Point mutations in a minibinder against a Treponema Rrf2 family regulator

The target was an Rrf2 family transcriptional regulator from Treponema. Its binding site centred on a helix bearing both hydrophobic and basic side chains, together with the strand and loop that follow it.

Target sequence: MKVSSKFTVAVHTLLCIHRFGGERKVTSDFIAGSTGVNPVIIRRTLLSLKAAGLVKVAAGTGGAEIIAKPSSFTLFDIYKASGSLEENVFGFHEQPNPACPVGGNIHRILDSHLADAQKAFEKSLATVKFSELVKELEVAEKQKN

Starting sequence of the 93-residue binder: MSPEEMEELQLKATQFLAKKADSGKPLTEEDVEIALEMLMAIKRLAKKHPEIKEDFEFLRNAFLEMLKEEADNGNKEAEKAYKRVKKALYSKN

All structures and binding outcomes described here were computed, with no experimental measurements behind them. In the starting model, binder helix 1 lay against target L47, S48, K50 and A51, while helix 3 reached from target A58 and A59 to R43 and R44. Each candidate added one mutation to the incumbent, the best design up to that point.

Bearing the F58P mutation in helix 3, the binder was predicted to bind far less strongly. F58 had rested against target L46, L47, K50, V57 and A59, whereas the proline variant could not be placed reliably. Proline probably both emptied this largely hydrophobic patch and disrupted the helix.

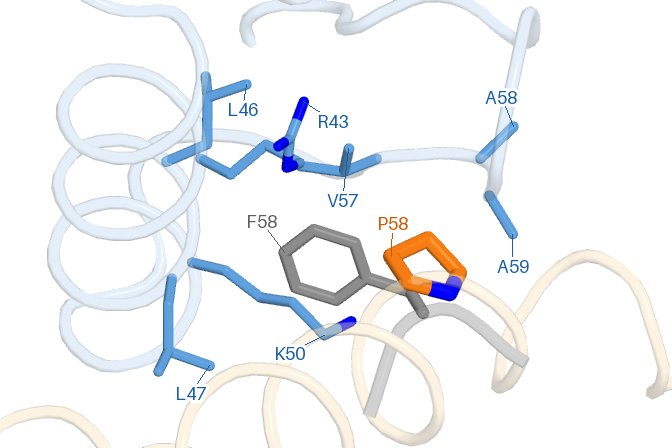
F58P laid onto the earlier pose, with the old side chain gray, the new one orange, and target residues including L46, L47, K50 and V57 blue. Dashes in these pictures mark polar contacts in a single prediction; the text counts only contacts that most of the models share.

Against the incumbent, the E54D variant was predicted to bind tighter, and it took over. Both acids, in helix 3, touched target A58, while binder D22 exchanged its hydrogen bond with target S48 for a salt bridge to K6. The shorter side chain may have fitted more easily beside the strand, although its own contacts did not explain the gain.

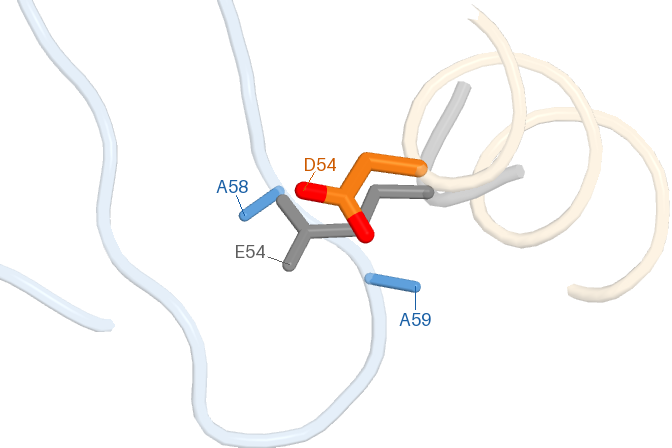
E54D beside target A58 and A59.

Modelled binding under D55T, also in helix 3, was greatly impaired. The aspartate had formed a salt bridge with target K50, which threonine only grazed, and binder D54 lost contact with target A58. A neutral side chain presumably could not replace the charge pairing with this lysine.

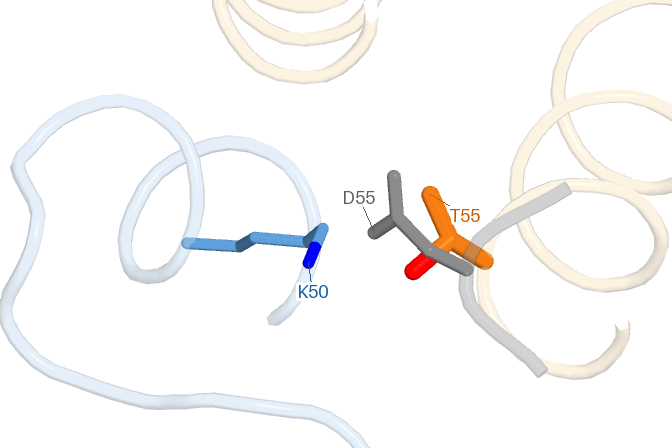
D55T beside target K50.

The D22N mutation in helix 1 enhanced predicted affinity and was carried forward with E54D. The salt bridge to target K6 gave way to a hydrogen bond with S48, and binder D54 gained a hydrogen bond to the backbone of target A59. An amide can both donate and accept hydrogen bonds, which may have suited the serine.

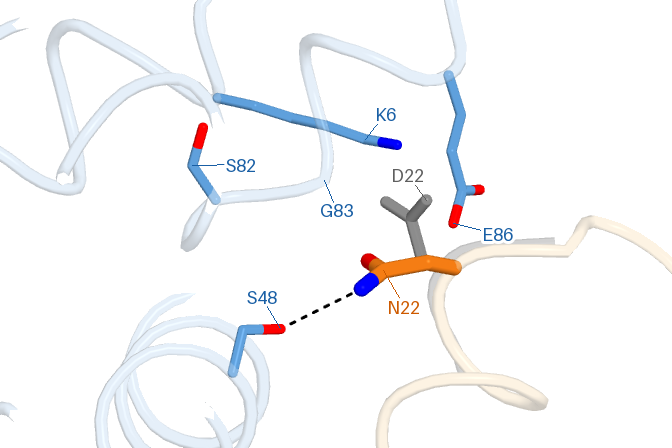
D22N with target K6, S48, S82, G83 and E86.

With L17Y in helix 1, the binder was expected to bind much more weakly. Leucine and tyrosine both lay against target L47, and binder N22 even gained a backbone hydrogen bond to target K6. The contacts therefore left the loss unexplained.

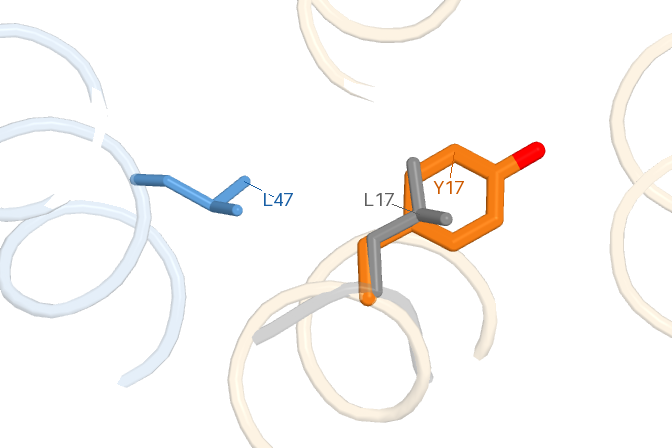
L17Y beside target L47.

Compared with the incumbent, the L17D variant was computed to bind far more weakly. Leucine had met target L47, but aspartate yielded no dependable complex. Taken with the tyrosine result, this suggested a position suited to a moderately sized aliphatic side chain rather than a charge or a large polar ring.

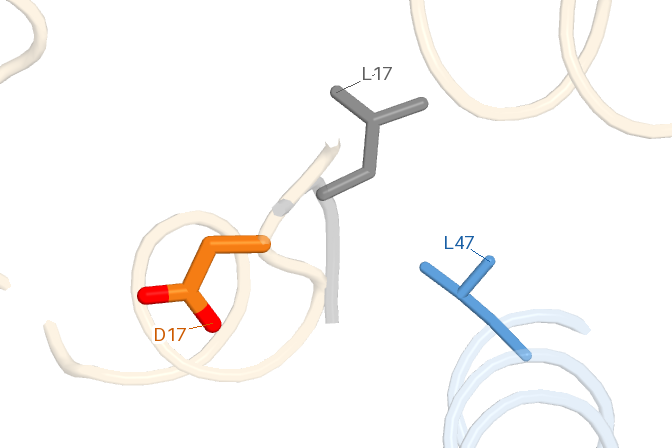
L17D laid onto the earlier pose, beside target L47.

Predicted binding under T14I in helix 1 was severely impaired. Isoleucine kept threonine's contacts with target K50 and A51 and added L47. However, binder Q15 lost target A51, and binder D54 lost both target A58 and its bond to the A59 backbone. The extra bulk may have shifted the binder on the site.

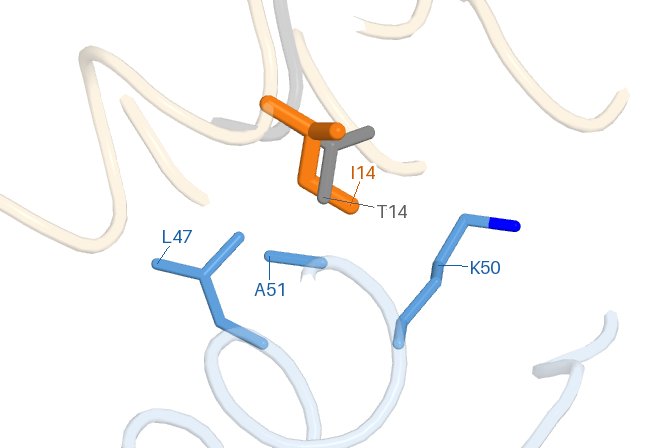
T14I with target L47, K50 and A51.

The R44K mutation in binder helix 2 was essentially neutral for predicted affinity and was not kept. Neither residue made a lasting contact with the target, consistent with a conservative exchange away from the interface.

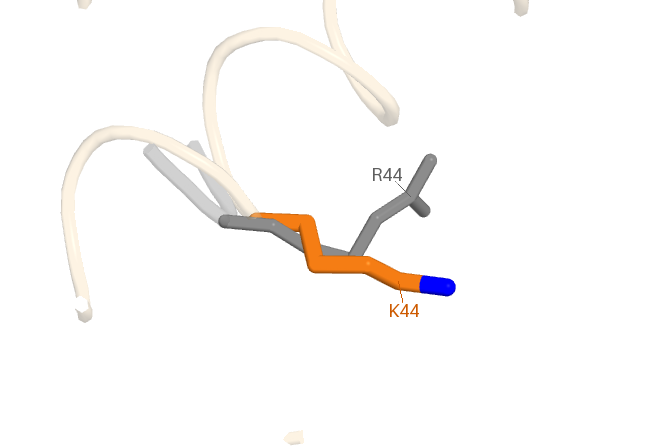
Binder mutation R44K, with no target residue near enough to draw.

Carrying L59K in helix 3, the binder was predicted to bind far less strongly. Leucine had only brushed target L47 and K50, yet the variant had no reliable bound arrangement. A positive charge near target K50 may have been repelled, or the leucine may have supported the binder's own fold.

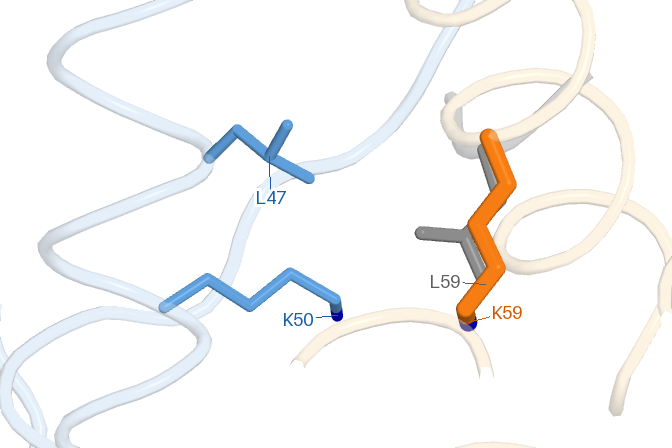
L59K with target L47 and K50.

Relative to the incumbent, the A62V variant bound tighter in the model, and this helix 3 mutation joined E54D and D22N. Alanine had sat against target L47, whereas valine touched R43 and L47 only lightly. Elsewhere, binder T14 gained a hydrogen bond to target K50 and binder Q15 one to the target A51 backbone, while binder D54 lost its bond to target A59. The benefit may thus have come from a small repositioning that favored helix 1.

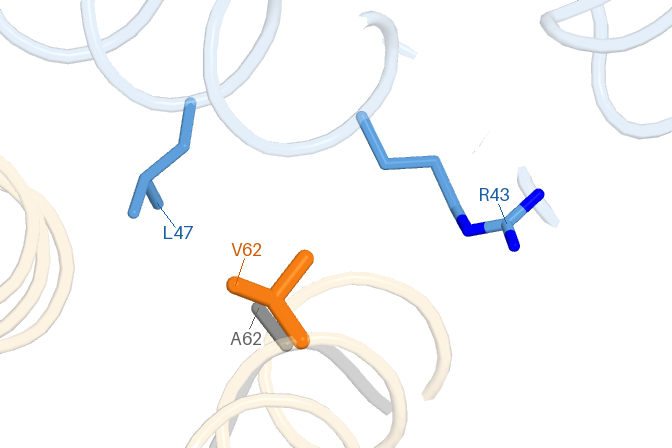
A62V with target R43 and L47.

Computed binding under T14W was sharply impaired. Tryptophan reached target L47 and V57 as well as K50 and A51, but threonine's hydrogen bond to K50 disappeared. Binder Q15 also lost its hold on target A51, and binder F58 lost target L46. As with isoleucine, a larger residue seemed to gain contacts at the expense of other interface positions.

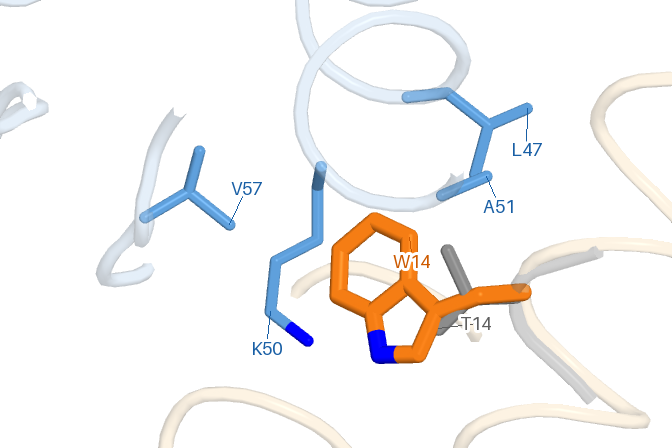
T14W with target L47, K50, A51 and V57.

The A18I mutation in helix 1 greatly reduced predicted affinity. Alanine had nestled against target L47, and with isoleucine no trustworthy placement emerged. The helices probably approached too closely here to admit a larger, branched side chain.

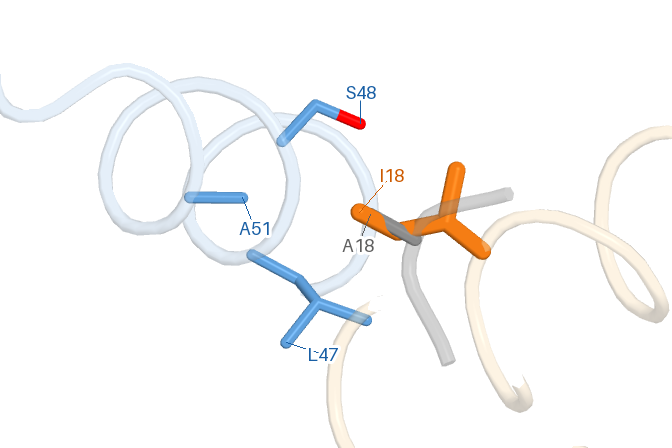
A18I laid onto the earlier pose, with target L47, S48 and A51.

Bearing E65D in helix 3, the binder was predicted to bind with about the same strength, and the incumbent stood. Aspartate retained the salt bridge to target R43 and the contact with V40, but no longer packed along R43, which binder V62 now did. Among other shifts, binder A21 met target R44 and binder Q15 lost its hydrogen bond to target A51. Charge appeared to matter more than reach.

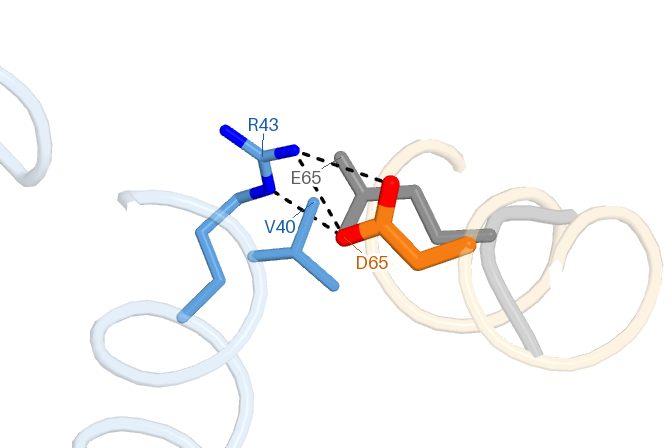
E65D with target V40 and R43.

The L11W variant and the incumbent were predicted to bind about equally, so leucine stayed. In helix 1, tryptophan turned a glancing contact with target A51 into a firmer one, and binder V62 settled against target R43, but binder Q15 no longer packed against target A51. These changes may have offset one another.

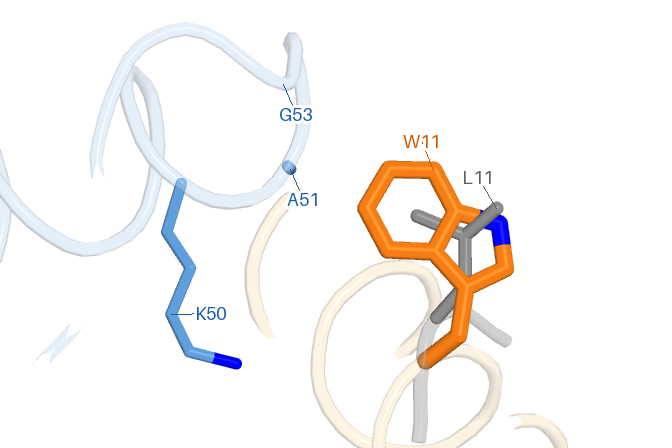
L11W with target K50, A51 and G53.

Modelled binding under D54A was preserved, and the mutation was not adopted. Aspartate had contacted target A58 and A59 and hydrogen-bonded to the G60 backbone. Alanine kept only A59, and binder T14 lost its bond to target K50. The acid thus seemed dispensable, and the earlier gain from E54D may have reflected removal of the longer glutamate.

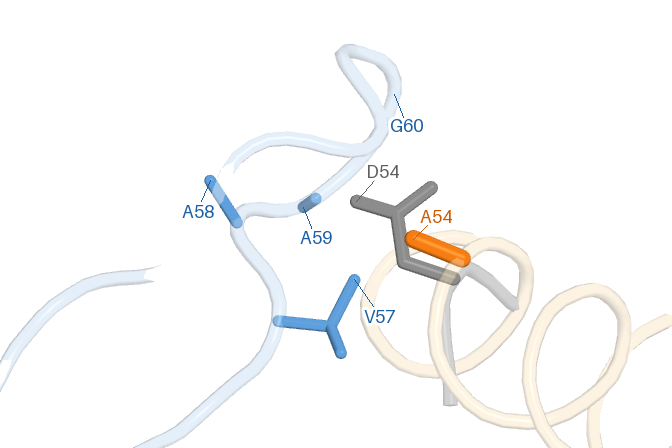
D54A with target V57, A58, A59 and G60.

The L11V mutation left predicted affinity about the same and the incumbent in place. Valine lacked leucine's faint contact with target A51, and the hydrogen bonds from binder T14 and Q15 to the target were lost. Position 11 therefore appeared tolerant, and neither bond seemed essential.

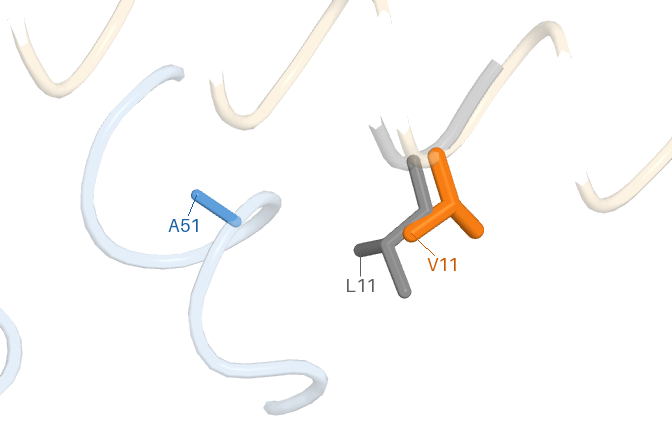
L11V beside target A51.

The best design overall was D22N/E54D/A62V, which had a confidently modelled interface and was predicted to bind far more strongly than the starting binder.

Final sequence: MSPEEMEELQLKATQFLAKKANSGKPLTEEDVEIALEMLMAIKRLAKKHPEIKDDFEFLRNVFLEMLKEEADNGNKEAEKAYKRVKKALYSKN

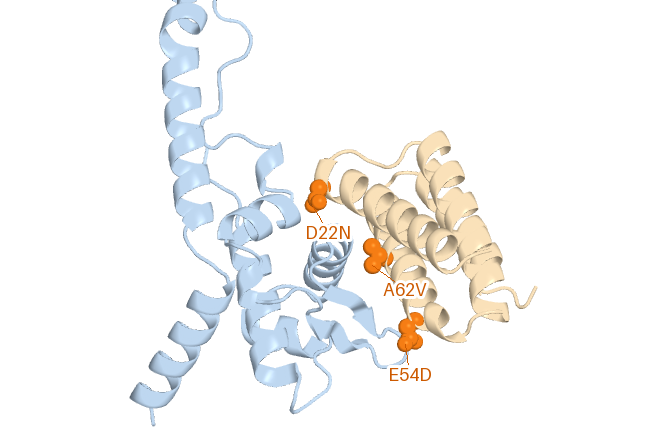
The final complex, with the target pale blue, the binder pale orange, and the D22N/E54D/A62V side chains as orange spheres.

Overall, the predictions favored a closely fitted hydrophobic centre around target L47, built from aromatic F58, aliphatic L17 and small A18 on the binder, with L59 and V62 at its margin. Around it, binder acids met the target's basic residues: D55 paired with K50, either glutamate or aspartate at position 65 with R43, and E69, which was never varied, with R44. The models also preferred small, polar threonine at binder position 14, a neutral amide at 22 facing target S48, and a short side chain at 54, while binder positions 11 and 44 tolerated the changes tried. They disfavored added bulk at 14, 17 and 18, aspartate or lysine in place of the leucines at 17 and 59 respectively, loss of the acid at 55, and proline at 58.